A nanobody against a Nocardia HigA2-like protein

The surface this nanobody covers is formed mainly by two helices and the short loop between them, on a HigA2-like helix-turn-helix domain-containing protein from Nocardia. It mixes charged side chains with leucines and exposed backbone.

The target sequence: MAARAPLDKDERALRLQLMEAIDNERAQRCLNITEAAGLLGVRRPEYSYLVNQHVDRLSLSKLLSWARTMGVNYKLSLEISSPPQ

The starting nanobody: QVQLVESGGGLVQAGASLRLSCAASGSLANSDNASMGWYRQAPGKQRELVAAIRNDGSPTNYADSVKGRFTISRDRAKNMVYLQMNSLKPEDTAVYYCNFFLFLEGTVDDSWGQGTQVTVSS

Structure prediction before any mutation:
Amino acid sequence: MAARAPLDKDERALRLQLMEAIDNERAQRCLNITEAAGLLGVRRPEYSYLVNQHVDRLSLSKLLSWARTMGVNYKLSLEISSPPQ
Amino acid sequence: QVQLVESGGGLVQAGASLRLSCAASGSLANSDNASMGWYRQAPGKQRELVAAIRNDGSPTNYADSVKGRFTISRDRAKNMVYLQMNSLKPEDTAVYYCNFFLFLEGTVDDSWGQGTQVTVSS
């Protein structure tokens, strides 16, 4: 199996933003880490990747799913810029 | 699954007070590890947390927009959660939902009430 290239810096930044927002929502709901993992339907060690900022362990699609389940309010958009003349 | 019934909503003028009640029933409703809260959803907006409280007496939490005006409290003997809403503003207009969350022995209970309308006119 070939080694995977390093994570794109834009995706890395988005993952970190989602990870922080998800854990902030957990704290606002007064849930501990074990309870948050339960809410998300995952094991506690997998949620711990989020808390410890192991960005390479959690895919963007998983983080978007966790954000929706935890109740994070977000709007995702992509702007495709035109080059200046 | 815990059953939740909200009451106490209504139409009031800005500056008025309302008290919302949420009756919880079911065998696990009084579990120490339960988290209960009030959420609200205004038209065209996503549901947002207003306040949260735990059955075990851990600290409460409030959204910044309601701090100092709203107070969440719990009556464990009656299995009730209350939201005292003072100094109401038109921006508080929303459907208010009670939530009960419990994770116990691998089982999740994430129960929601049907909601009670709060309308604050200027």

Numbering runs sequentially along each chain, with no antibody scheme. Every structure and outcome here is a computer prediction, and nothing has been measured in a lab.

Mutations are always in the binder. Each design is built on, and compared with, the template, meaning the best design so far.

Q: What does R54I do in CDR2?

A: It is predicted to bind worse. R54 lies against the target's C30, hydrogen-bonds to its backbone and forms a salt bridge with the target's E35. Isoleucine can make neither polar link, a likely reason the model cannot settle on a pose.

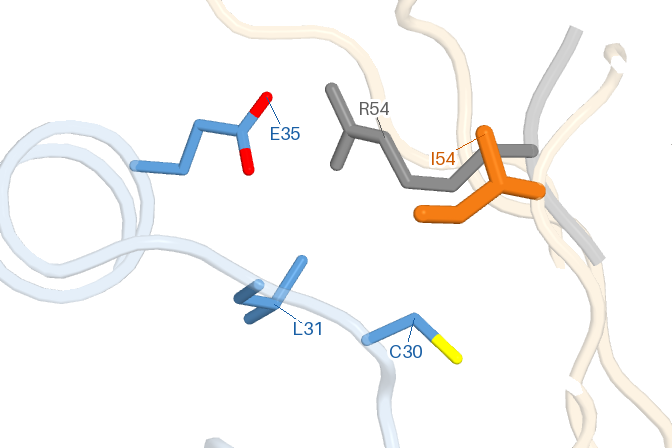
R54I beside the target's C30, L31 and E35, with the old side chain gray, the new one orange and target residues blue. In every panel, a dashed line is a polar contact in that particular model; the discussion ignores those that don't recur across predictions.

Q: What about R54Y at the same position?

A: The predicted effect is negative, and the placement is uncertain. Tyrosine can donate a hydrogen bond but has no positive charge for the target's E35, which suggests arginine's charge and reach matter.

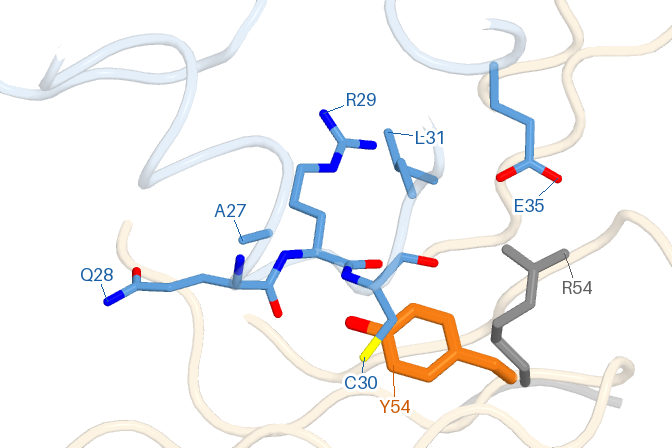
R54Y laid onto the template's pose, near the target's C30, L31 and E35.

Q: How does F103H fare in CDR3?

A: It is computed to be unfavorable. F103 covers the target's T34, E35 and G38, where glycine leaves room for a flat ring. Histidine yields no reliable pose, perhaps because it is smaller and more polar.

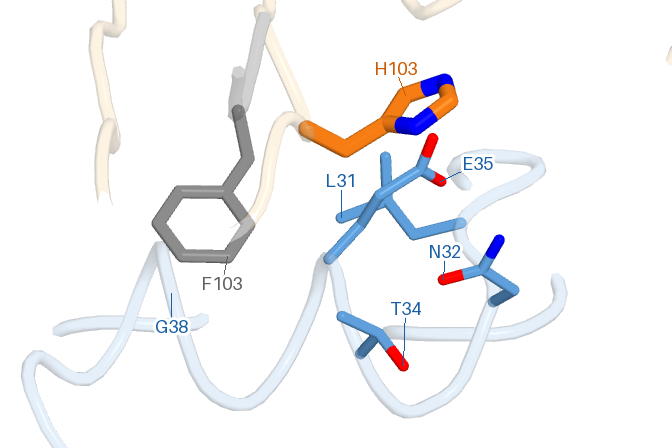
F103H laid onto the template's pose, by the target's T34, E35 and G38.

Q: What happens with A52T/N61M/F103N, spanning CDR2 and CDR3?

A: This design is far less likely to bind, by the model, which cannot place it with confidence. In the template, A52 touches the target's R29 and N61 hydrogen-bonds to the backbone of its Q28. The mutations add bulk at 52, remove the amide at 61 and remove the ring at 103, so none can be singled out.

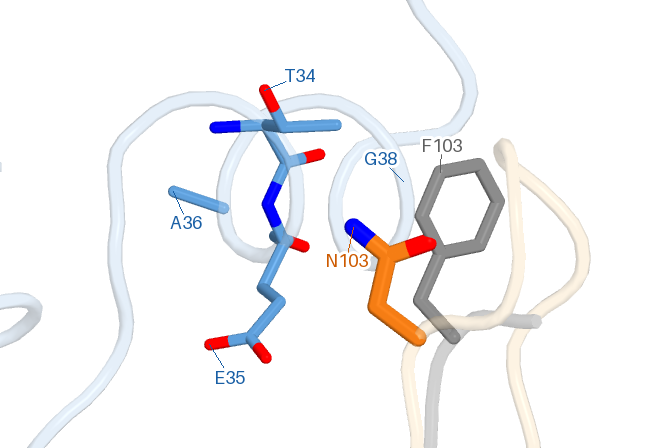
F103N laid onto the template's pose, by the target's T34, E35 and G38.

Q: What does V108A do in CDR3?

A: It is predicted to bind better and becomes the template. Valine rests on the target's G38, while alanine meets its L39 and T69 in a shifted pose. F101 gains contact with the target's R29, and F103 with its L31 and L39. The binder loses Y39's hydrogen bond to R29 and the contacts of Q46 with N73 and A52 with R29. The gain may come from this reseating more than from alanine itself.

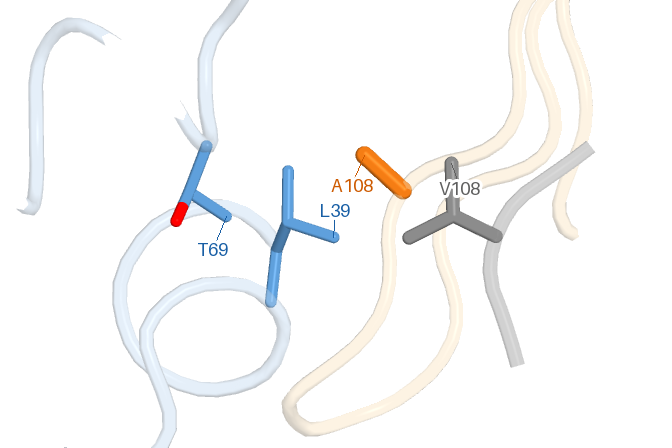
V108A near the target's L39 and T69, with the old binder laid onto the new pose.

Q: What of S35Y/N61D/E105D, one mutation in each CDR?

A: They are predicted to impair binding severely, leaving no dependable pose. In the template, S35 and N61 hydrogen-bond to the target's backbone at R29 and A27 respectively, and E105 leans on its G38. Tyrosine may crowd the interface, and aspartate cannot donate a hydrogen bond as asparagine does, but the effects cannot be separated.

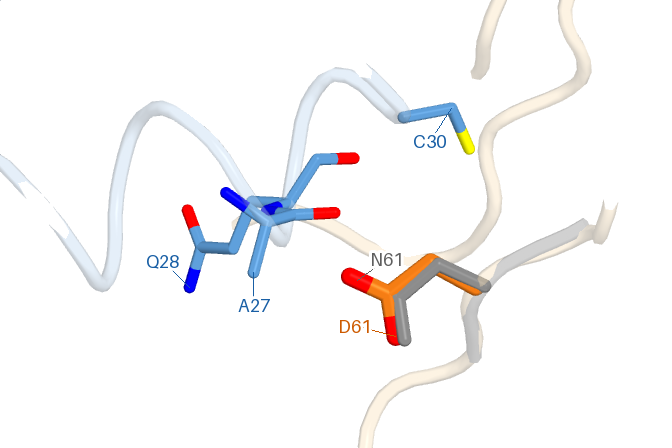
N61D laid onto the template's pose, near the target's A27, Q28 and C30.

Q: How about S35G/N99D/F103M, in CDR1 and CDR3?

A: The predicted effect is strongly negative, with the pose unresolved. Glycine removes the hydroxyl that bonds to the target's R29 backbone, aspartate adds charge where N99 only grazes R29, and methionine replaces the ring lying on the target's L31, E35 and L39. Any of these could contribute.

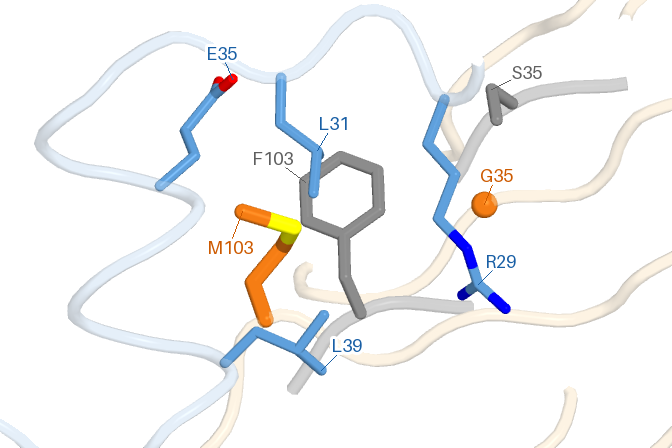
F103M and S35G with the target's R29, L31, E35 and L39.

Q: What does F101Y do in CDR3?

A: It is computed to be favorable and joins V108A in the template. Phenylalanine contacts the target's R29, L31 and L39. Tyrosine keeps R29 and L31 and adds a hydrogen bond to the backbone of the target's M70, while the binder's N99 regains one to R29. The hydroxyl plausibly adds a polar anchor without sacrificing the ring.

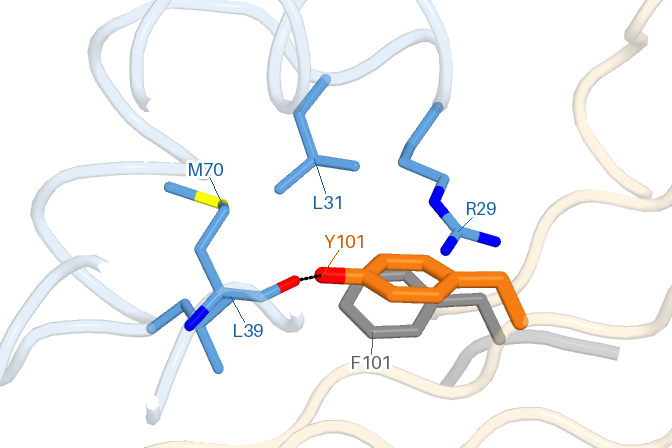
F101Y among the target's R29, L31, L39 and M70.

Q: And T107G, further along CDR3?

A: The design is predicted to bind worse. Both threonine and glycine only brush the target's L39 and T69, so the contacts do not explain it. Glycine may make the loop too flexible.

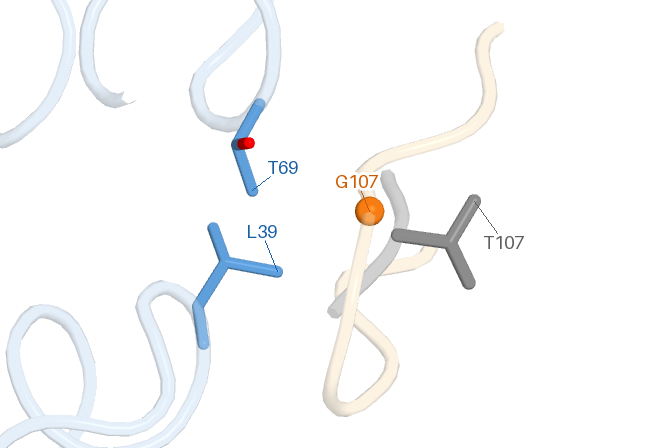
T107G near the target's L39 and T69.

Q: What happens with Y101P in CDR3?

A: Binding is predicted to be much worse, and no convincing pose emerges. Proline lacks the aromatic ring that meets the target's R29 and L31 and the hydroxyl that can reach its M70 backbone. It may also distort the loop.

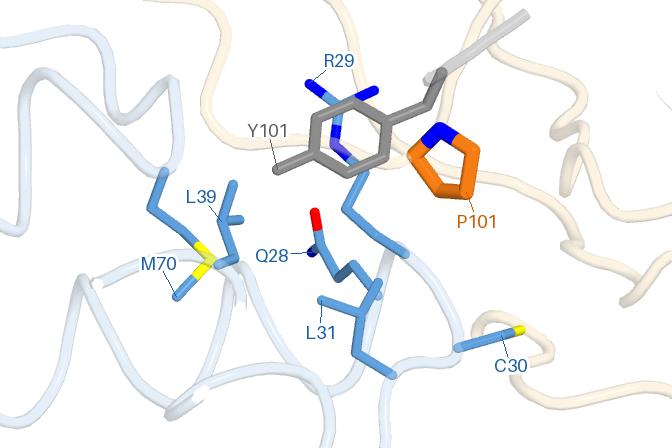
Y101P laid onto the template's pose, near the target's R29, L31, L39 and M70.

Q: What if A108V restores the original CDR3 residue?

A: That is predicted to impair binding. Alanine touches the target's L39, and valine touches both L39 and M70, so added contact is no guarantee of improvement. The smaller residue seems to suit this particular pose.

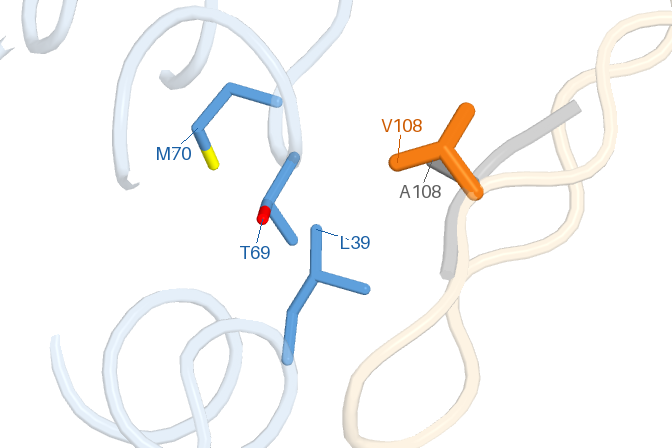
A108V beside the target's L39, T69 and M70.

Q: How does G106T fare in CDR3?

A: It is computed to be highly unfavorable. G106 makes a backbone-to-backbone hydrogen bond with the target's L39. Such a close approach may need glycine's small size or flexibility, and with branched threonine the model finds no clear pose.

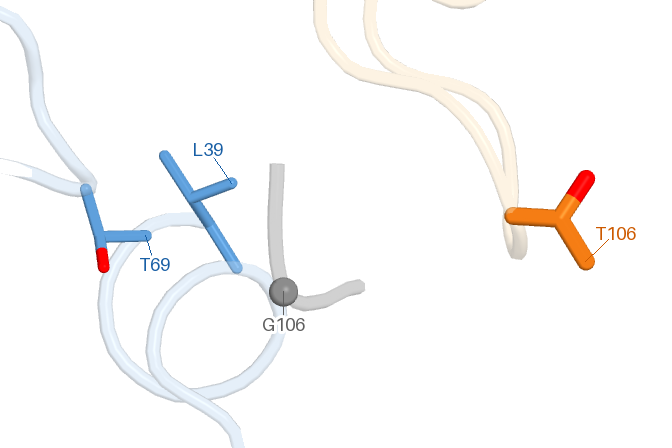
G106T laid onto the template's pose, near the target's L39 and T69.

Q: What about S35V/P59A/A108V, across all three CDRs?

A: This design is more likely to bind, by the model, and becomes the template. V35 trades serine's hydrogen bond to the target's R29 backbone for nonpolar contact with its L31. A59 sits against the target's C30, which proline only skimmed, and V108 leaves L39 to graze G38.

The pose shifts, bringing the binder's Q46 against the target's N73, and L49 and A52 against its R29. N99 loses its bond to R29, and Y101 loses its R29 contact and M70 bond. Since A108V alone is unfavorable, the benefit probably involves V35, A59 or the combination.

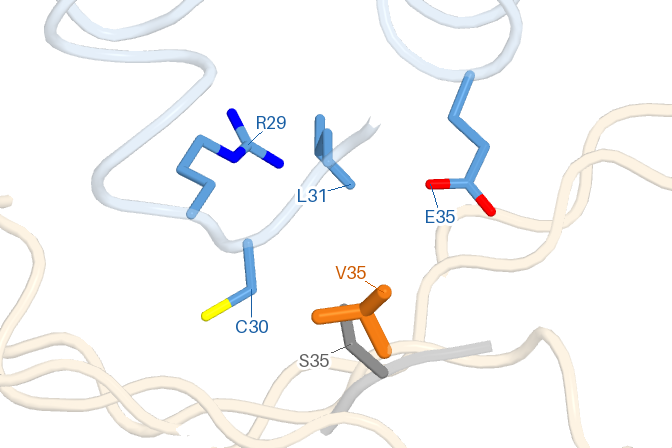
S35V near the target's R29, C30, L31 and E35, with the old binder laid onto the new pose.

Q: What does V35P/R54Y/N99M do, again across the CDRs?

A: By the model, it is much less likely to bind and has no trustworthy pose. Proline replaces the valine on the target's L31, tyrosine forfeits the salt bridge to its E35, and methionine replaces a slight contact with its R29. R54Y is unfavorable alone in the starting design, making it a suspect, though the others may contribute.

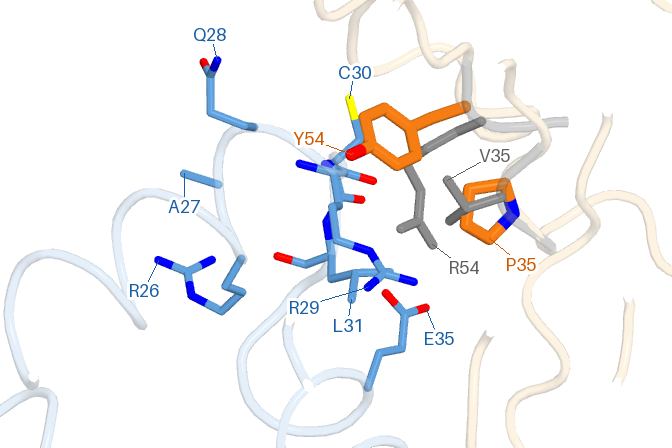
R54Y and V35P laid onto the template's pose, near the target's R29, C30, L31 and E35.

Q: How does A59K fare in CDR2?

A: It is predicted to bind far worse. Lysine still contacts the target's C30, but the binder's N61 loses a hydrogen bond to the target's Q28. A long, charged side chain may fit poorly here, though the contacts hardly explain so large a drop.

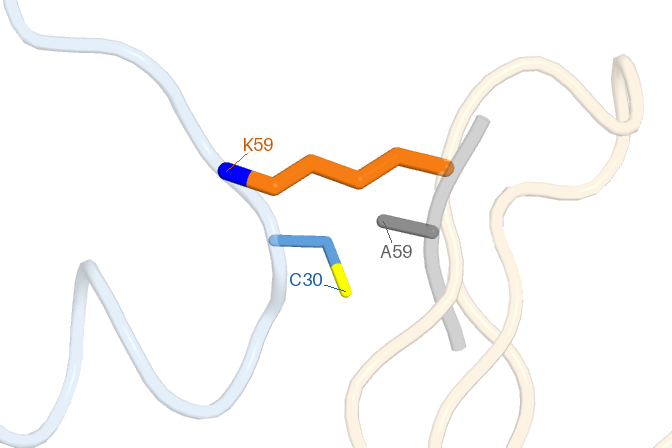
A59K beside the target's C30.

Q: And N99Y, at the base of CDR3?

A: The predicted effect is about neutral, so the template stays. Tyrosine hydrogen-bonds to the target's R29, which asparagine only grazes, while N61 again loses its bond to the target's Q28. The two changes may offset each other.

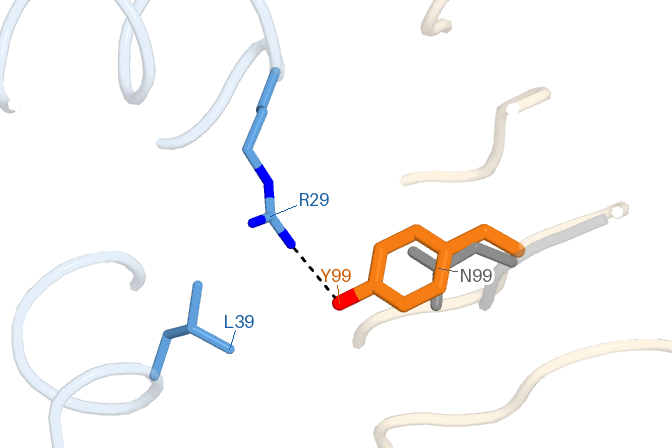
N99Y near the target's R29 and L39.

The best design overall carries S35V/P59A/F101Y, with position 108 back to valine. It is predicted to bind far better than the start, and its modelled interface is moderately confident.

Its sequence: QVQLVESGGGLVQAGASLRLSCAASGSLANSDNAVMGWYRQAPGKQRELVAAIRNDGSATNYADSVKGRFTISRDRAKNMVYLQMNSLKPEDTAVYYCNFYLFLEGTVDDSWGQGTQVTVSS

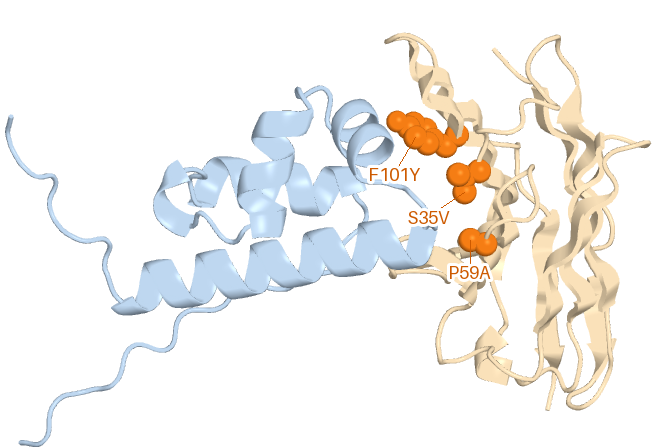
The final complex, with the target pale blue, the binder pale orange and side chains that differ from the start as orange spheres.

For this target, the predictions favor arginine at binder position 54, linking the target's C30 backbone and E35, and two aromatic rings in CDR3. F103 covers the target's T34, E35 and G38. Y101 ends up against its L31, E35 and L39, hydrogen-bonding to the backbone of the latter two.

Around that core, the favored design has compact nonpolar residues, V35 at the target's L31 and A52 and A59 at its C30, though their individual contributions are untested. The binder's Y39 and N61 supply hydrogen bonds to the target's R29 and Q28. Position 99 tolerates asparagine or tyrosine, and the preference at 108 appears to depend on the pose.

The predictions argue against losing the charge at 54, replacing F103 with smaller or more polar residues, and putting proline at 101 or lysine at 59. They also favor keeping G106 and T107 in the loop that passes the target's L39.